User: A tryptophan projects from a helix of my target, a YbaB/EbfC DNA-binding family protein from Mycobacteriaceae. How does my minibinder fit around it?

Target: MGFDELAGDDLLAWLGSWVDKVAGTVEIHRHPAASIGTVTVSVRGELQRLNLSPEAAGVDPETLSRAIERAYASAYVEALRQLDMVYARIAADVSGDGVLAGRVRELRSKYADLAGLKKLIRPPAPTVKHRSVGADGQEWDPAADPLQRGR

Starting minibinder: LSPAIRKIIEKRAEELLKAPDSEKKAVIEKMLDEVVEQVAEEHKDKDEVTLDLDAVRKLLKKLGVGDKEIKYIMIGLSVAVIILNLRKENAAKQ

Co-folded model of the target and the binder:
């Protein structure tokens, strides 16, 4: 039993407990110029904090709900970006240790697959006209849009 | 290094040197947890978290900790400090 092999596995397990503390925080926007709070989401997709400013009190419930949903998605993407930055730093730190470098690459590959999933949770296009028009025609065919939002 | 961090390192390094190989991983993890917790506490009211990693490395070497164990410890501390700073950045956004 070589210490490098044992220490590598244990380091990655210990690092796993720390990388779970990585989270993303973004502002909640009713529209681009007006922050009405913040959302914090972990790398596992858990909502860790929701702060609403007093300005949120003047927002109708459906608008507020959609703003929070967009902020949640953005915070999750930010969490995954920060996690990739952490793993990139670990990869740089271990580049001279072939065994540990291989284990770090395996972990980054796992989270790269998760990063690919963020394309599926992207917010819909900003021009959404469904709410004001009785919905005939291609502009009302939200099947493509709801699929992206129905994750 | 603060005296509290130095005491943690000295205590766990002594334990590490006495431990059989099968227990060394647990001792290293305990050292990492305790040092990081102490670093976080010392910086709870500051904008940035710092740890003098060179001082830690030198102390571990002076205490007789092997090069392989030192490498493990230094990677863990470096990553933990990065994560602590990311958490402070997130908290500042709130």

Expert: That is target W18, which meets binder V36, A80, I83 and L84. The binder's fourth helix makes most of the interface, while its second helix also covers target F3, D10 and W14. All structures and outcomes here are computed from modelled interfaces, with nothing measured.

User: Binder A80, in the fourth helix, rests against target W18. What does A80M do?

Expert: Predicted affinity decreases. Methionine reaches target W14 as well as W18, but binder I83 loses target V19 and binder L84 loses W18. The extra bulk probably displaces its neighbours.

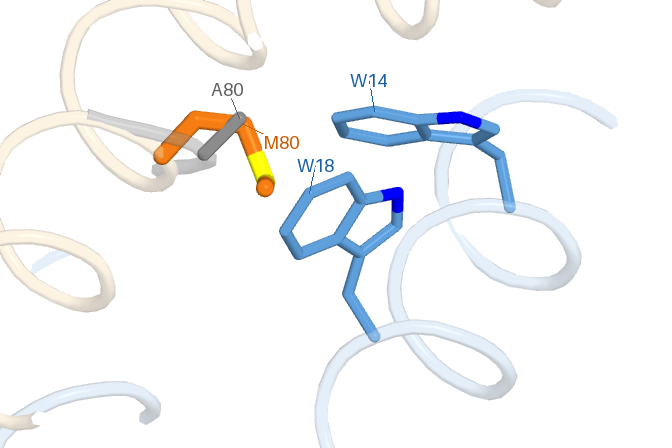
A80M, with the old side chain in gray, the new one in orange, and target W14 and W18 in blue. Only one of the repeated predictions is pictured each time, with dashes for its possible hydrogen bonds; the discussion ignores those that don't recur across predictions.

User: Nearby, binder I83 nestles among target W18, V19, V22 and V86. What about I83F?

Expert: The modelled interaction gets much weaker. This mutant cannot be placed reliably, so its contacts are unknown, but a rigid ring may not fit the hydrophobic pocket.

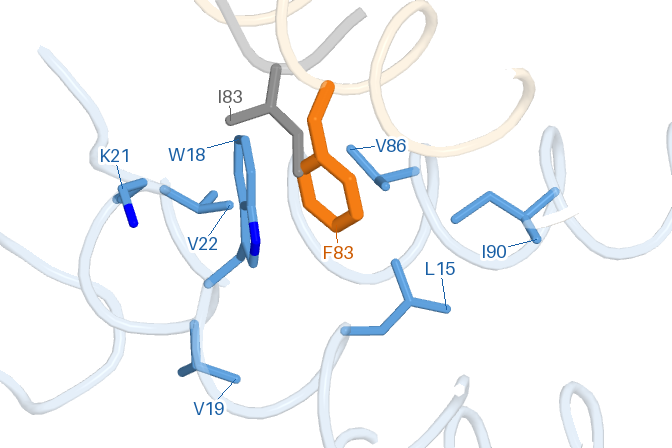
I83F with target W18, V19, V22 and V86.

User: Binder K93, at that helix's end, lies against target T25. And K93L?

Expert: It is predicted to be harmless, without a gain, so lysine stays. Leucine also touches T25, suggesting that this contact needs no charge.

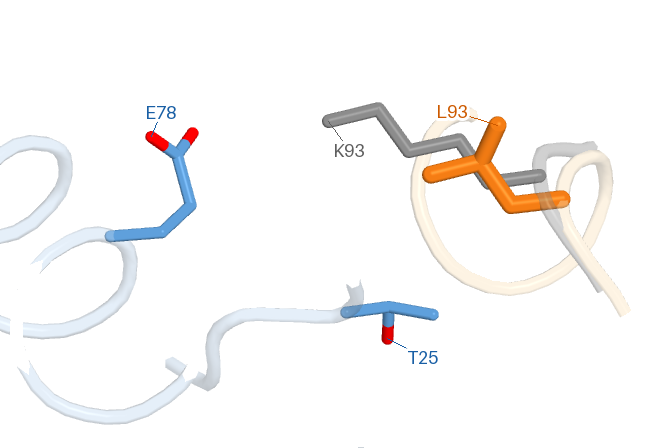
K93L with target T25 and E78.

User: In the second helix, binder E29 touches target W14. How does E29K fare?

Expert: Predicted affinity increases, making this the best design so far. Lysine still touches W14. Binder K24 gains target F3 and binder Y72 gains target D4 and L100, though binder N90 loses its hydrogen bond to target Q82. A positive charge may suit nearby target D10, but no salt bridge appears.

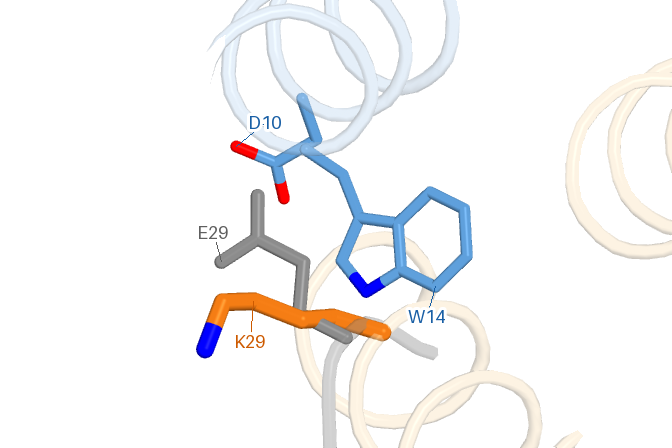
E29K with target D10 and W14.

User: With K29 in place, what about D33F? Binder D33 hydrogen-bonds to target W14.

Expert: The change is predicted to be very harmful. Phenylalanine finds no lasting partner, and binder A80 loses a contact with W14, although the N90 bond to target Q82 returns. A large hydrophobic ring seems poorly suited to this polar spot.

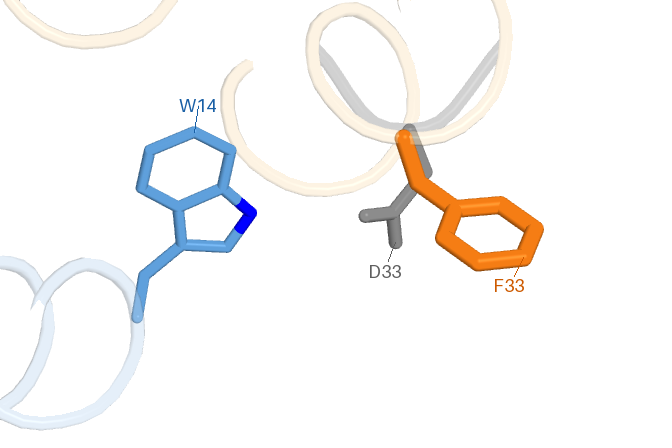
D33F with target W14.

User: Binder K71, in the fourth helix, only grazes target D93 and D97 in the best design so far. What happens with K71E?

Expert: Predicted affinity decreases sharply. Glutamate makes no stable contact, binder K68 loses its salt bridge to target D4, and binder I75 leaves target L11. Repulsion from the aspartates is a likely cause.

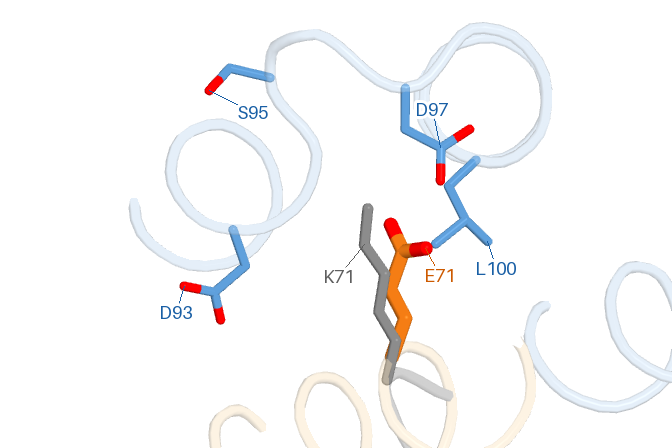
K71E with target D93, S95, D97 and L100.

User: Binder E69 leans on target F3. Does E69M matter?

Expert: The modelled interaction stays about as strong, and E69 remains. Methionine meets F3 too, so either side chain's carbon atoms may suffice.

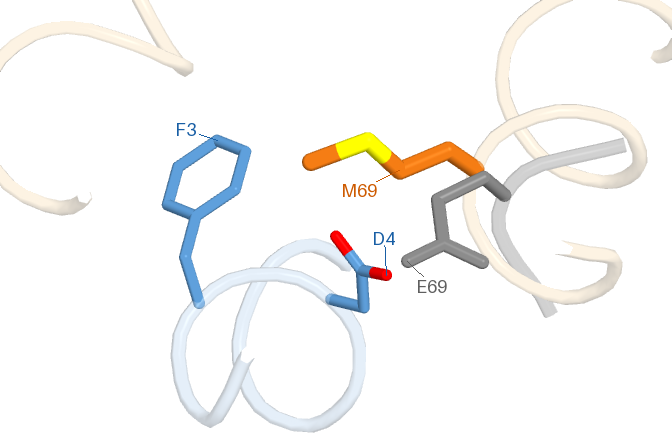
E69M with target F3 and D4.

User: Binder Q94, in the terminal loop, hydrogen-bonds to target T40. What about Q94R?

Expert: That is predicted to be harmful. Arginine gives up the bond and lies against target R49, where the meeting of positive charges probably adds a penalty.

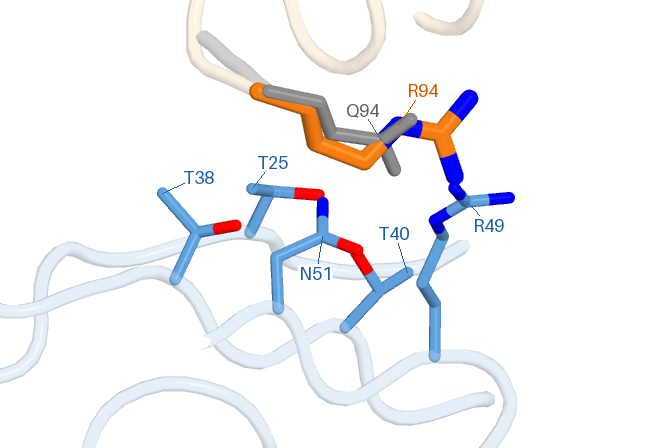
Q94R with target T38, T40, R49 and N51.

User: Binder K68, early in the fourth helix, forms a salt bridge with target D4. What does K68E do?

Expert: The modelled interaction gets stronger, so E68 is carried forward with K29. Glutamate touches target F3, and binder Q94 gains a hydrogen bond to target R49. Yet E68 sits near the like-charged target D97, binder Y72 loses its bond to D4, and binder I75 loses target L11. These contacts do not clearly explain the gain.

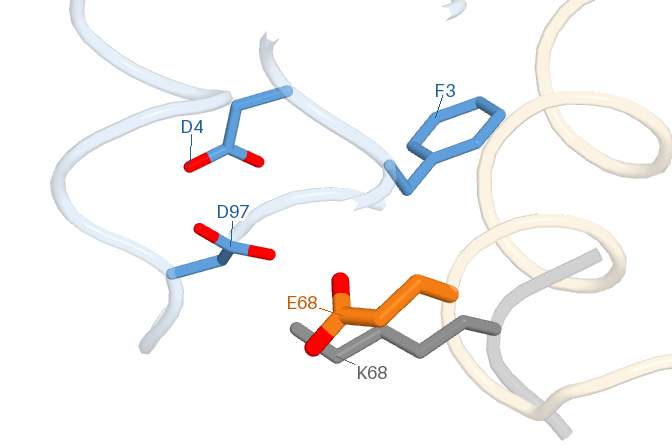
K68E with target F3, D4 and D97.

User: Binder I83 now contacts target W18, V22 and V86. How does I83A compare?

Expert: Predicted affinity decreases greatly, and no dependable binding arrangement emerges. Alanine probably leaves the pocket underfilled. Together with I83F, this suggests that size and shape both matter here.

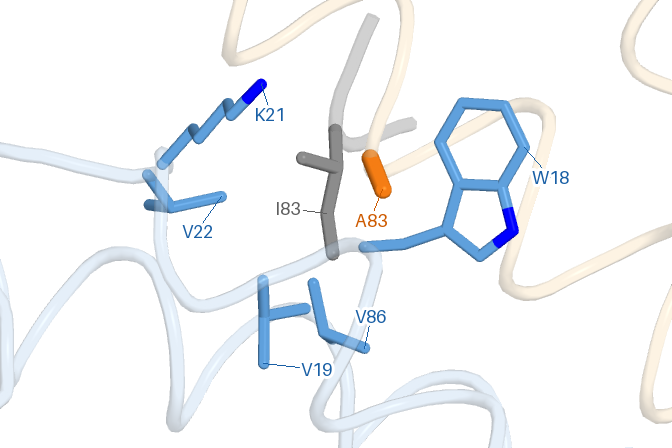
I83A with target W18, V19, V22 and V86.

User: Binder K71 now has a salt bridge to target D97. And K71W?

Expert: This change is predicted to be strongly harmful. The mutant's position on the target is uncertain. Both tryptophan and glutamate remove the positive charge, which this acidic patch appears to favor.

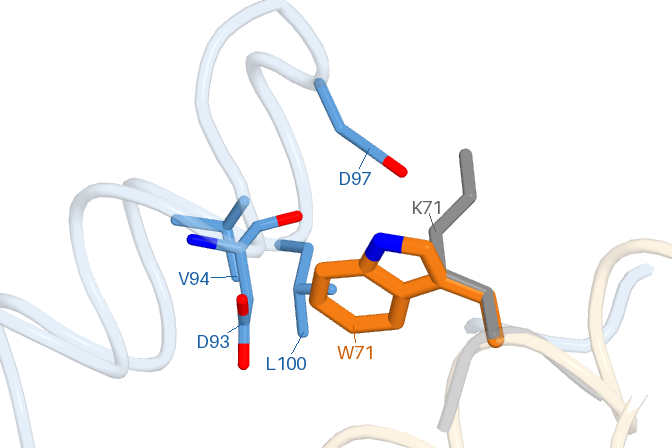
K71W laid onto the earlier design's pose, with target D93, V94, D97 and L100.

User: Binder K25, in the second helix, lies along target L6 and D10. What about K25A?

Expert: It is predicted to be helpful and joins the best design so far. Alanine keeps the D10 contact, binder E68 touches target D4, and binder R87 hydrogen-bonds to the backbone of target K21. A smaller side chain may let the helices settle together.

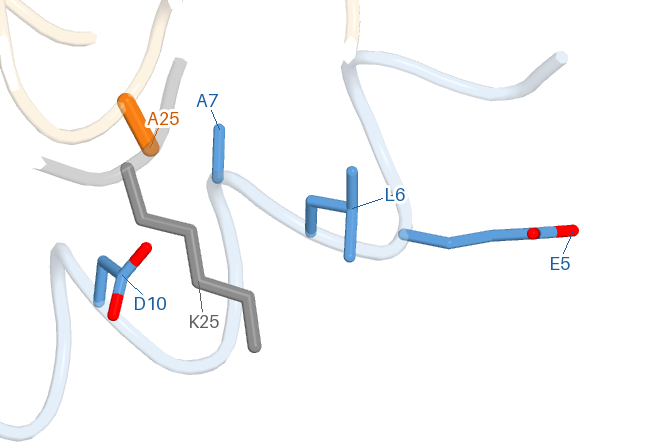
K25A with target L6, A7 and D10.

User: With binder A25 against target D10, what does A25I do?

Expert: The modelled interaction gets far weaker, even though isoleucine touches target F3 and A7 as well as D10. Its branch next to the backbone may crowd a space that alanine fits and flexible lysine can bend out of.

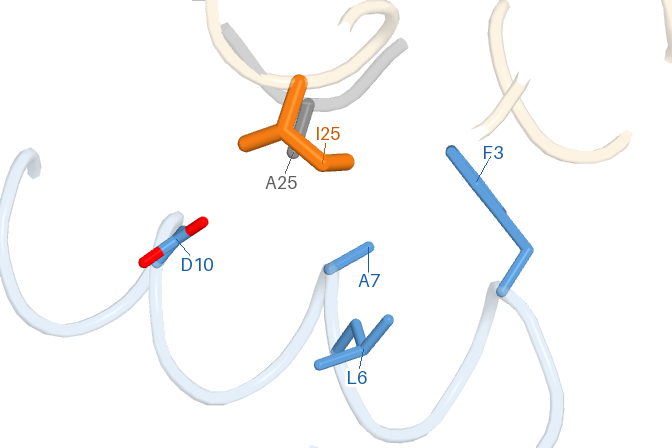
A25I with target F3, L6, A7 and D10.

User: Further along that helix, binder L32 sits against target W14. How about L32F?

Expert: Predicted affinity decreases. Phenylalanine contacts target L11 and W14, while binder D33 loses its hydrogen bond to W14. The stiff ring may disturb the fit around the tryptophan.

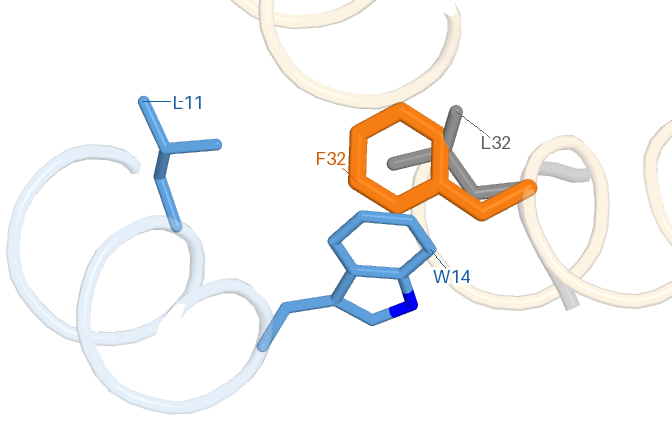
L32F with target L11 and W14.

User: And L32R, replacing the same leucine beside target W14?

Expert: Predicted affinity increases, and the change is kept. Arginine lies against W14, which gains a hydrogen bond from the backbone of binder G76, and binder N90 bonds to the backbone of target T25. Binder A25 shifts from target D10 to L6, and binder E68 leaves target F3. A flexible chain may accommodate W14 better than leucine or phenylalanine does. The D33 bond disappears here too, so its loss alone is unlikely to explain L32F or D33F.

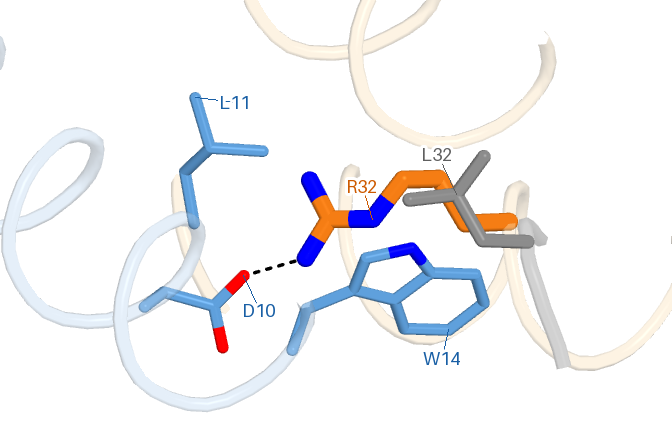
L32R with target D10, L11 and W14.

User: Which design is best overall?

Expert: The one carrying K25A, E29K, L32R and K68E. Its predicted affinity is far above that of the start, and its interface is modelled with confidence.

Final design: LSPAIRKIIEKRAEELLKAPDSEKAAVIKKMRDEVVEQVAEEHKDKDEVTLDLDAVRKLLKKLGVGDEEIKYIMIGLSVAVIILNLRKENAAKQ

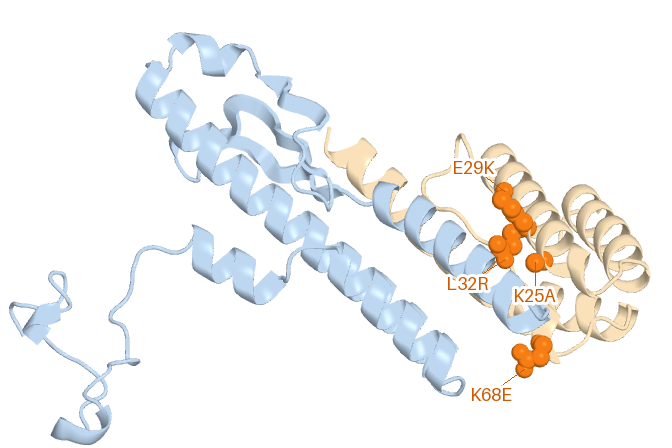
The final complex, with the target in pale blue, the binder in pale orange and the changed side chains as orange spheres.

User: What does this target want from a binder?

Expert: The predictions favor a closely fitted hydrophobic core: isoleucine at binder position 83 among target W18, V19, V22 and V86, with a small alanine at 80. Binder Y72, I75, V79 and L84 extend that surface, though no mutant tests them.

Around the core, they favor alanine at binder position 25, lysine at 29, arginine at 32 against target W14, lysine at 71 facing target D97, and glutamine at 94 bonding to target T40 and R49. Glutamate is preferred to lysine at 68 for unclear reasons, while 69 and 93 tolerate the hydrophobic replacements tried.

They disfavor aromatic rings at binder positions 32, 33, 71 and 83, added bulk at 25 or 80, a shrunken side chain at 83, a negative charge at 71 and a positive one at 94.